# Side-chain replacements in a nanobody against a V-set domain

The target is an immunoglobulin V-set domain-containing protein from Amniota.

Target sequence: MYELVCFPTLGLYTVNAVYGDTITMPCRLEVPDGLMFGKWKYEMPNGSPVFIAFRSSTKKNVQYDDVPEYKDRLSLSENYTLSIKNARISDEKRFVCMLVTEDDVFEEPTIVKVFSK

Starting nanobody (both chains are numbered sequentially): QVQLQESGGGLVQAGGSLRLSCAASGRTDSIRYMGWFRQAPGKEREFVATILLKIGYTYYTDSVKGRFTISRDNAKNTVYLQMNSLKPDDTAVYYCAASTVLRGGINEEEDFDYWGQGTQVTVSS

The two are predicted to dock like this:
Amino acid sequence: MYELVCFPTLGLYTVNAVYGDTITMPCRLEVPDGLMFGKWKYEMPNGSPVFIAFRSSTKKNVQYDDVPEYKDRLSLSENYTLSIKNARISDEKRFVCMLVTEDDVFEEPTIVKVFSK
Amino acid sequence: QVQLQESGGGLVQAGGSLRLSCAASGRTDSIRYMGWFRQAPGKEREFVATILLKIGYTYYTDSVKGRFTISRDNAKNTVYLQMNSLKPDDTAVYYCAASTVLRGGINEEEDFDYWGQGTQVTVSS
Repeated sequence: MYELVCFPTLGLYTVNAVYGDTITMPCRLEVPDGLMFGKWKYEMPNGSPVFIAFRSSTKKNVQYDDVPEYKDRLSLSENYTLSIKNARISDEKRFVCMLVTEDDVFEEPTIVKVFSK
Repeated sequence: QVQLQESGGGLVQAGGSLRLSCAASGRTDSIRYMGWFRQAPGKEREFVATILLKIGYTYYTDSVKGRFTISRDNAKNTVYLQMNSLKPDDTAVYYCAASTVLRGGINEEEDFDYWGQGTQVTVSS
């Protein structure tokens, strides 16, 4: 039920995190010409997206979606690296970096694995 | 120049639906994205939804996700806001907005150059 809906056909990238540490996920997409903004989402087991962070290419402030699980835990850098503080088992998800231009949406997934020691 | 005209506002009971339209005229071929904002009495105008006209990418404020749908008909230079499951908190004047300049943002007032005069939506309980 979980494995097929959210799996990209391109190479997998996994970030391994230790419980309680900060998870750091770089956006591995090359920045396209004409970038308007970048976003991060995670995918529910049913394939539905949950958006969590947004950053304009020209503005300094970051906008975080109202997702209680991630309240006060997220930071999104100028190069679209997403950090999640205090890693938990529930952070084992498929996260997706999105870069949006007028012409295209580019996406790249990252799998998070959380280890206890 | 670009002119925007909203229509479709009105009075509806909670749980009901309305569809707003925004027709653009003038130099419509220069419009890159369009959106909707709303302003409740005594409050600041707030973002509702944006659509990128070329690729159809849509973006929504959290409080309307799953209930509102922005769409476009590029041949008619018109965007729509389908509002379902309306709540009294959705009561506001709804404004259409457009930009002819690509910016990095699409969800703040400063990201839009042209504005309609607004259409009233009232949701009674």

Every structure and outcome here comes from computer prediction, not from laboratory measurement.

## 1. Asn107→Val and Glu108→Asp

Problem: In the binder's CDR3 loop, Asn107 and Glu108 hydrogen-bond to target Gln63, and Glu108 also lies against target Lys59, forming a salt bridge. Would Asn107→Val with Glu108→Asp be a predicted upgrade?

Solution: No, a downgrade, so the starting design remains the baseline. Asp108 keeps the salt bridge, but Val107 only grazes Gln63. The lost hydrogen bonds may explain the decline.

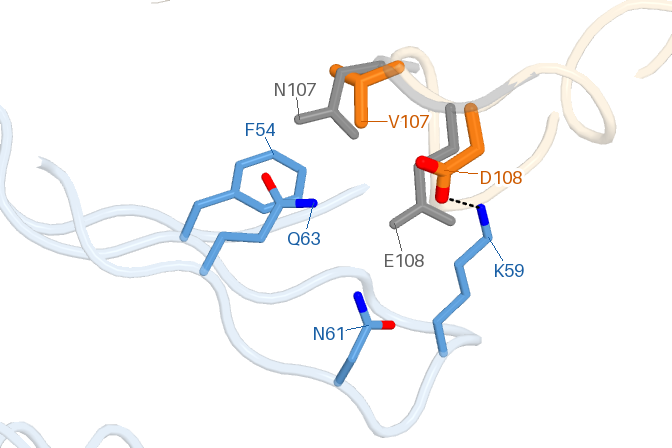
Asn107→Val and Glu108→Asp near target Phe54, Lys59 and Gln63, with old side chains gray, new ones orange and target residues blue. Here and below, any dashes link polar atoms that lie close in one sampled model; some don't hold up in repeat predictions, and the text doesn't count them.

## 2. Leu102→Lys and Glu108→Asp

Problem: CDR3's Leu102 rests against target Met36 and Glu102, while Glu108 engages target Lys59 and Gln63. Is Leu102→Lys with Glu108→Asp bad news for predicted binding?

Solution: Yes, very bad news. Asp108 still pairs with Lys59, but Lys102 finds no stable partner. Giving up a hydrophobic contact with Met36 is a plausible cost.

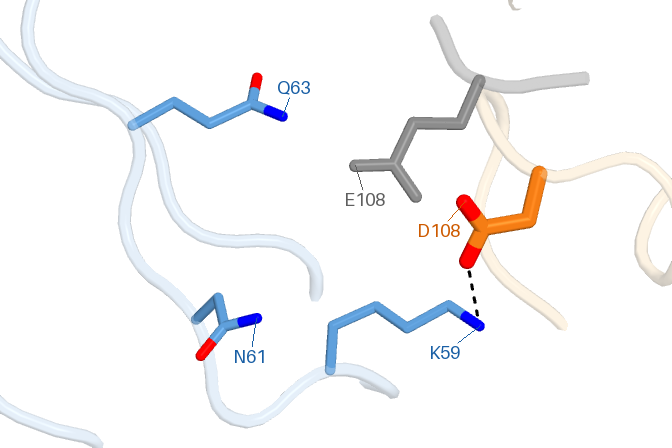
Glu108→Asp beside target Lys59, Asn61 and Gln63.

## 3. Ile106→Thr and Glu108→Asp

Problem: CDR3's Ile106 sits against target Phe37, and Glu108 reaches target Lys59 and Gln63. Does Ile106→Thr with Glu108→Asp improve or worsen modelled binding?

Solution: It improves it, and this variant becomes the baseline. Thr106 just brushes target Met36, and Asp108 keeps the salt bridge. Binder Tyr57 and Tyr59 lose target Lys39 but gain target Met98 and Phe37, respectively, while binder Gly104 gains a backbone hydrogen bond to target Ser57. Smaller side chains may let the interface resettle, though neither replacement can be credited alone.

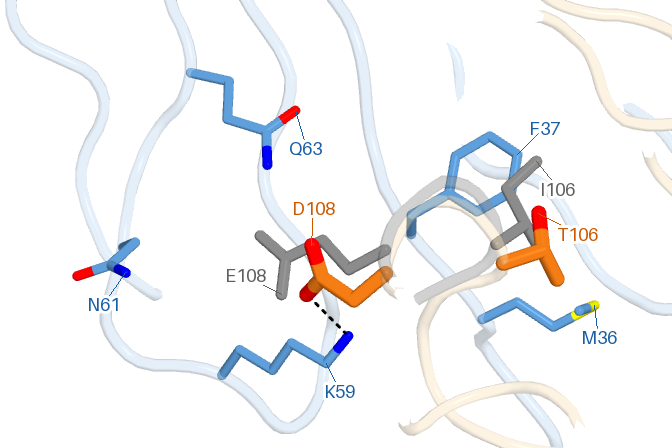
Ile106→Thr and Glu108→Asp near target Met36, Phe37, Lys59 and Gln63.

## 4. Tyr57→Arg

Problem: In CDR2, Tyr57 nestles among target Phe37, Met98, Val100 and Val105. Is the Tyr57→Arg variant expected to bind more tightly than the baseline?

Solution: No, far less tightly, and the prediction cannot place the binder reliably. This hydrophobic patch probably suits an aromatic ring much better than a flexible, charged chain.

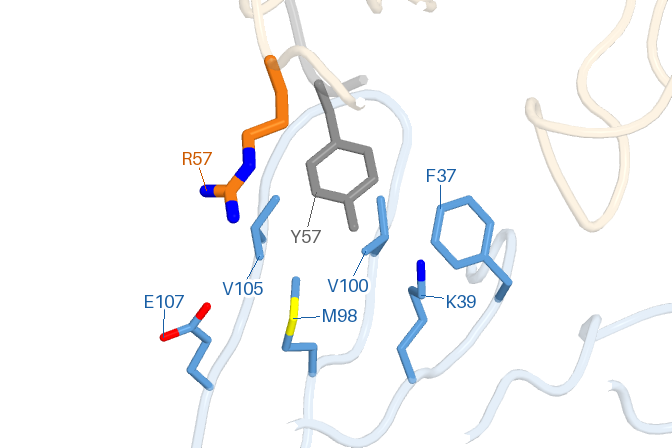
Tyr57→Arg among target Phe37, Lys39, Met98, Val100 and Val105.

## 5. Lys54→Arg

Problem: CDR2's Lys54 lies along target Glu102 and forms a salt bridge with target Asp103. Up, down or flat: where does Lys54→Arg take predicted binding?

Solution: Flat, so Lys54 stays. Arg54 pairs with both acids to no clear benefit. Either positive side chain seems adequate beside this acidic loop.

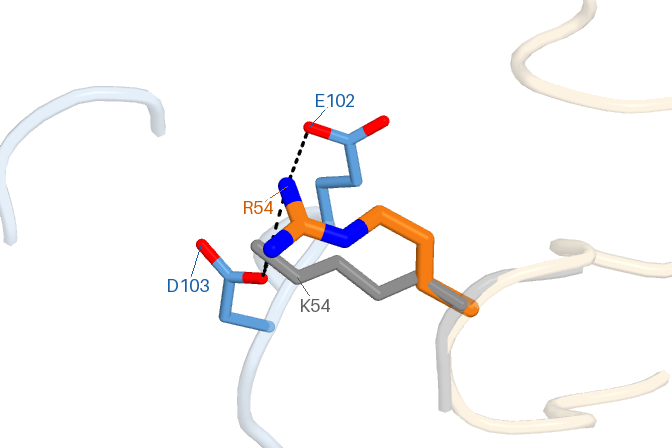
Lys54→Arg beside target Glu102 and Asp103.

## 6. Asp111→Tyr

Problem: CDR3's Asp111 forms a salt bridge with target Lys59. How does Asp111→Tyr rate for computed binding: helps, hurts or neutral?

Solution: It hurts badly, leaving the binder's position uncertain. Tyrosine adds bulk and removes the negative charge that likely helps hold the loop against Lys59.

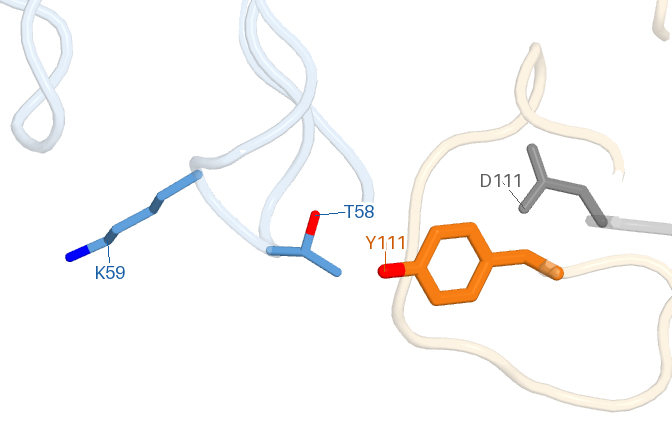
Asp111→Tyr beside target Thr58 and Lys59.

## 7. Asp108→Tyr and Glu110→Arg

Problem: CDR3's Asp108 and Glu110 also pair with target Lys59. Suppose Asp108→Tyr and Glu110→Arg go in together. Is that a predicted upgrade?

Solution: No, a steep downgrade, with no dependable arrangement of the complex. Removing these acids and adding a positive charge plausibly turns attraction to Lys59 into repulsion.

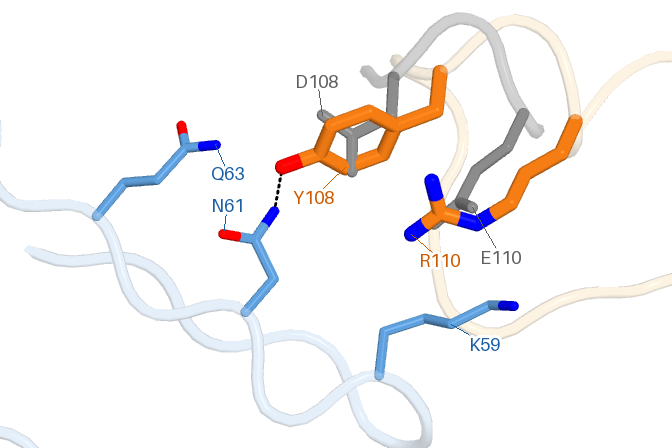
Asp108→Tyr and Glu110→Arg near target Lys59, Asn61 and Gln63.

## 8. Leu102→Pro and Asn107→Leu

Problem: Binder Leu102 touches target Met36 and Glu102. Binder Asn107 leans on target Phe54 and hydrogen-bonds to target Gln63. Is Leu102→Pro with Asn107→Leu bad news for modelled binding?

Solution: Yes, it's bad news. Pro102 loses Met36, Leu107 loses the hydrogen bond, and binder Asp111 lets go of target Lys59. Any of these losses could contribute.

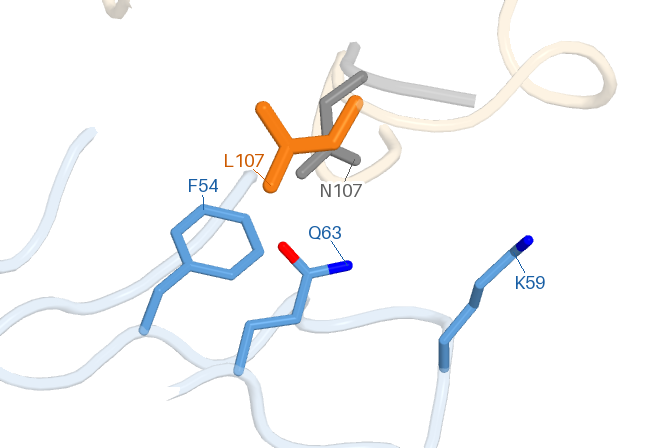
Asn107→Leu near target Phe54, Lys59 and Gln63.

## 9. Ile55→His

Problem: CDR2's Ile55 fits against target Glu102, Asp103 and Asp104. Is Ile55→His predicted to improve or worsen binding?

Solution: It worsens it sharply. Yet His55 still touches Asp103 and Asp104, and hydrogen-bonds to the target backbone at Thr101 and Glu102. The contacts don't explain the drop, although isoleucine's shape may matter.

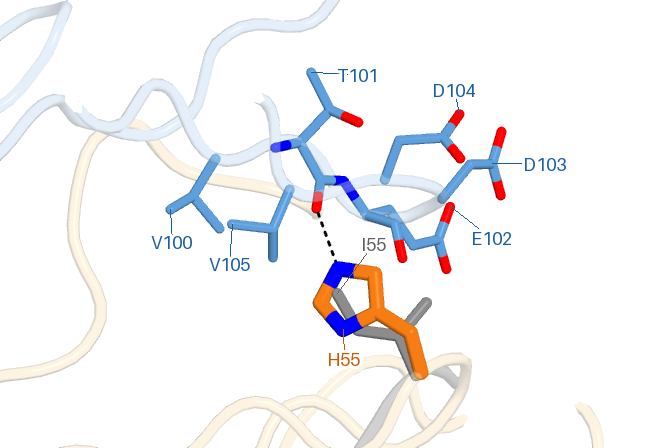
Ile55→His beside target Thr101, Glu102, Asp103 and Asp104.

## 10. Leu52→Ile

Problem: CDR2's Leu52 contacts target Met36. Should we expect the Leu52→Ile variant to bind more tightly than the baseline?

Solution: No, about as tightly, so Leu52 stays. Ile52 keeps Met36 and adds target Glu102, while neighboring contacts shuffle. These similarly sized hydrophobic residues appear interchangeable here.

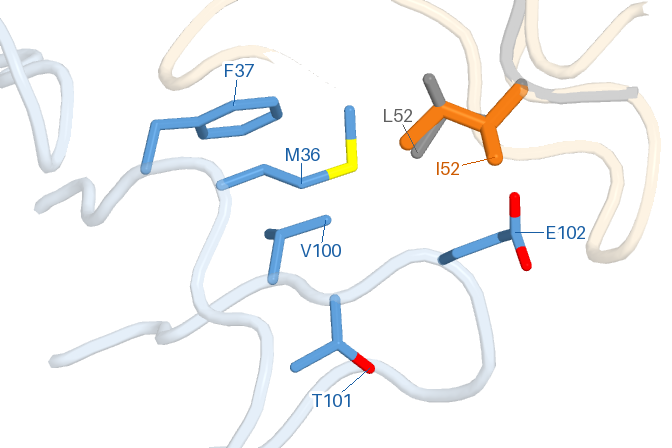
Leu52→Ile near target Met36, Phe37 and Glu102.

## 11. Gly104→Asp and Asp111→Thr

Problem: In CDR3, Gly104's backbone hydrogen-bonds to target Ser56 and Ser57, and Asp111 pairs with target Lys59. Does predicted binding go up, down or stay flat with Gly104→Asp and Asp111→Thr?

Solution: Far down, and no trustworthy binding position emerges. Crowding at 104, the missing charge at 111, or both could be responsible.

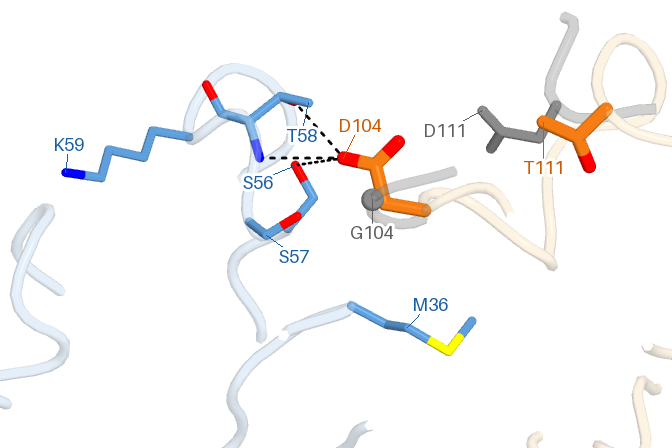
Gly104→Asp and Asp111→Thr near target Ser56, Ser57 and Lys59.

## 12. Thr106→Tyr

Problem: Binder Thr106 makes only glancing contact with target Met36. In the prediction, does Thr106→Tyr help, hurt or change nothing?

Solution: It hurts greatly, and the binder's placement becomes unclear. A light contact need not mean spare room: the ring may be too large for this spot.

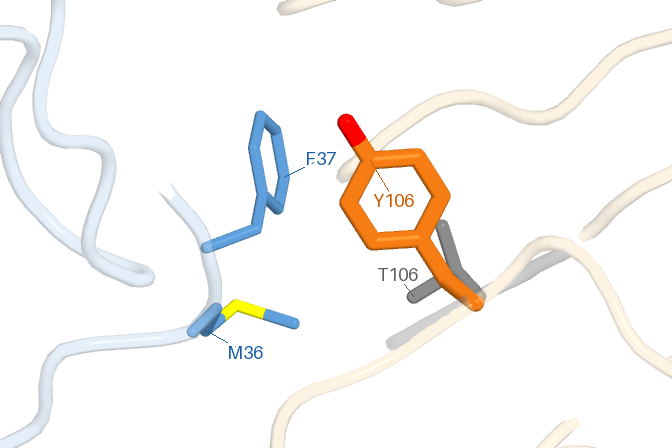
Thr106→Tyr beside target Met36 and Phe37.

## 13. Gly104→Tyr

Problem: Binder Gly104 meets target Ser56 and Ser57 through its backbone. Would swapping in Gly104→Tyr upgrade modelled binding?

Solution: No, it is a major downgrade, without a well-defined complex. Glycine has no side chain and adopts backbone angles that other residues resist, which probably permits this close approach.

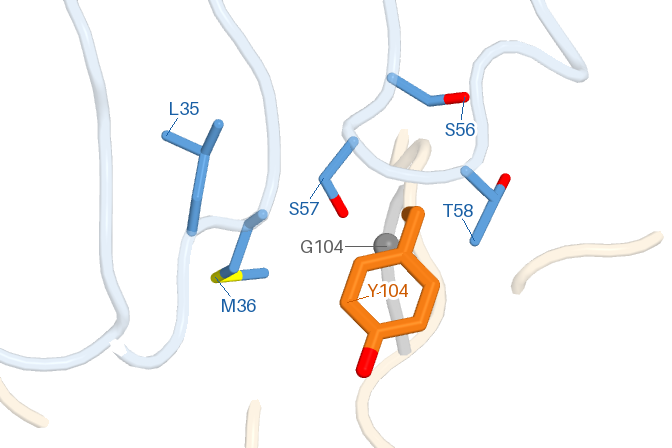
Gly104→Tyr near target Met36, Ser56 and Ser57.

## 14. Asn107→Asp

Problem: Binder Asn107 touches target Phe54 and hydrogen-bonds to target Gln63. Is Asn107→Asp bad news for computed binding?

Solution: Yes, it is. Asp107 keeps the hydrogen bond and gains a salt bridge to target Lys59, but leaves Phe54, and binder Tyr59 loses target Phe37. With binder acids already surrounding Lys59, another may not repay the lost packing.

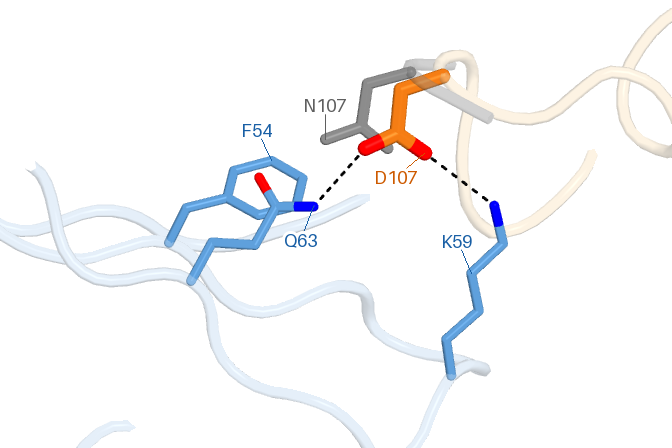
Asn107→Asp near target Phe54, Lys59 and Gln63.

## 15. Ile55→Val and Gly104→Leu

Problem: Binder Ile55 rests on target Glu102, Asp103 and Asp104, while binder Gly104 bonds to target Ser56 and Ser57. Does Ile55→Val with Gly104→Leu improve or worsen predicted binding?

Solution: It worsens it severely, and the model settles on no reliable complex. Losing the glycine could be enough, given Gly104→Tyr, so valine's own effect remains unknown.

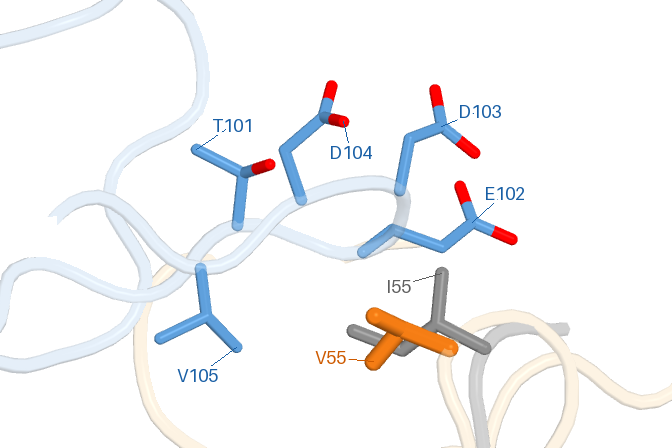
Ile55→Val beside target Glu102, Asp103 and Asp104.

## 16. Leu52→Arg and Ile55→Tyr

Problem: Binder Leu52 touches target Met36, and binder Ile55 lines the target's acidic loop. Is the variant with Leu52→Arg and Ile55→Tyr expected to bind more tightly than the baseline?

Solution: No, much less tightly, and where it would sit is unresolved. A charge beside Met36 or a bulky ring against the loop could each disrupt the fit.

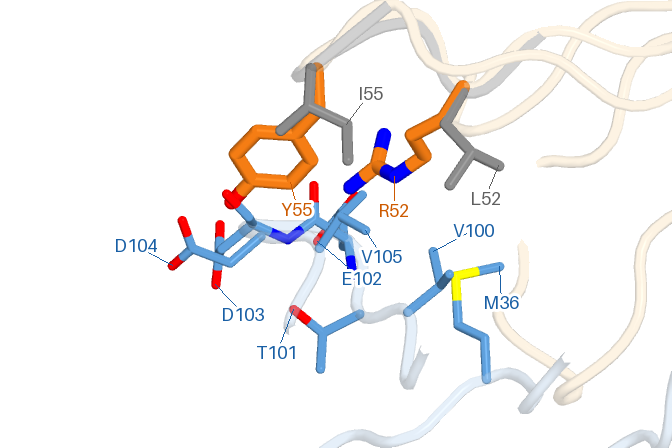
Leu52→Arg and Ile55→Tyr, overlaid on the baseline's pose, near target Met36, Glu102, Asp103 and Asp104.

## 17. Tyr59→Met

Problem: CDR2's Tyr59 lies against target Phe37 and Phe54. Up, down or flat: what does Tyr59→Met do to predicted binding?

Solution: Up, and this variant becomes the baseline. Met59 keeps both phenylalanines and also reaches target Lys39. Binder Tyr57 regains its hydrogen bond to Lys39, though binder Gly104 loses its bond to target Ser57. Flexible methionine may follow this surface better than a rigid ring.

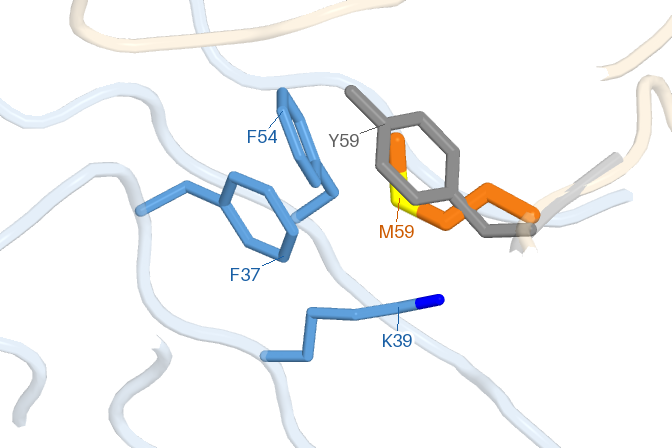
Tyr59→Met among target Phe37, Lys39 and Phe54.

## What this target wants

The best design carries Tyr59→Met, Ile106→Thr and Glu108→Asp. It has a confidently modelled interface and far better predicted binding than the start.

Final sequence: QVQLQESGGGLVQAGGSLRLSCAASGRTDSIRYMGWFRQAPGKEREFVATILLKIGYTMYTDSVKGRFTISRDNAKNTVYLQMNSLKPDDTAVYYCAASTVLRGGTNDEEDFDYWGQGTQVTVSS

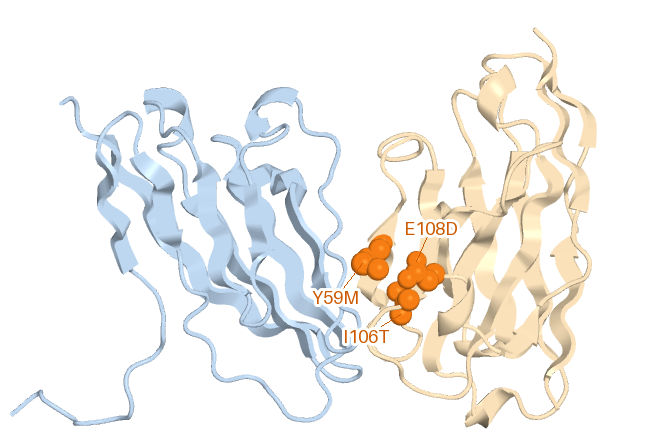
The final complex, with the target pale blue, the binder pale orange and side chains that differ from the start as orange spheres.

In CDR2, the predictions favor hydrophobic packing: leucine or isoleucine at 52 against target Met36, tyrosine at 57 on the patch around target Phe37 and Val100, and methionine at 59 between the target's phenylalanines. The target's acidic loop suits isoleucine at binder position 55 and lysine or arginine at 54.

In CDR3, they favor leucine at 102 against target Met36, glycine at 104 beside target Ser56, a modest side chain such as threonine at 106, and neutral asparagine at 107 facing target Phe54 and Gln63. Acids at 108, 110 and 111 surround target Lys59, although the evidence for 102, 108 and 110 comes only from paired replacements.

The predictions argue against positive charges on the hydrophobic surfaces, bulk at binder positions 104 and 106, and removing the acids around target Lys59. They also caution against chasing polar contacts, since His55 and Asp107 both add such bonds and still fare worse.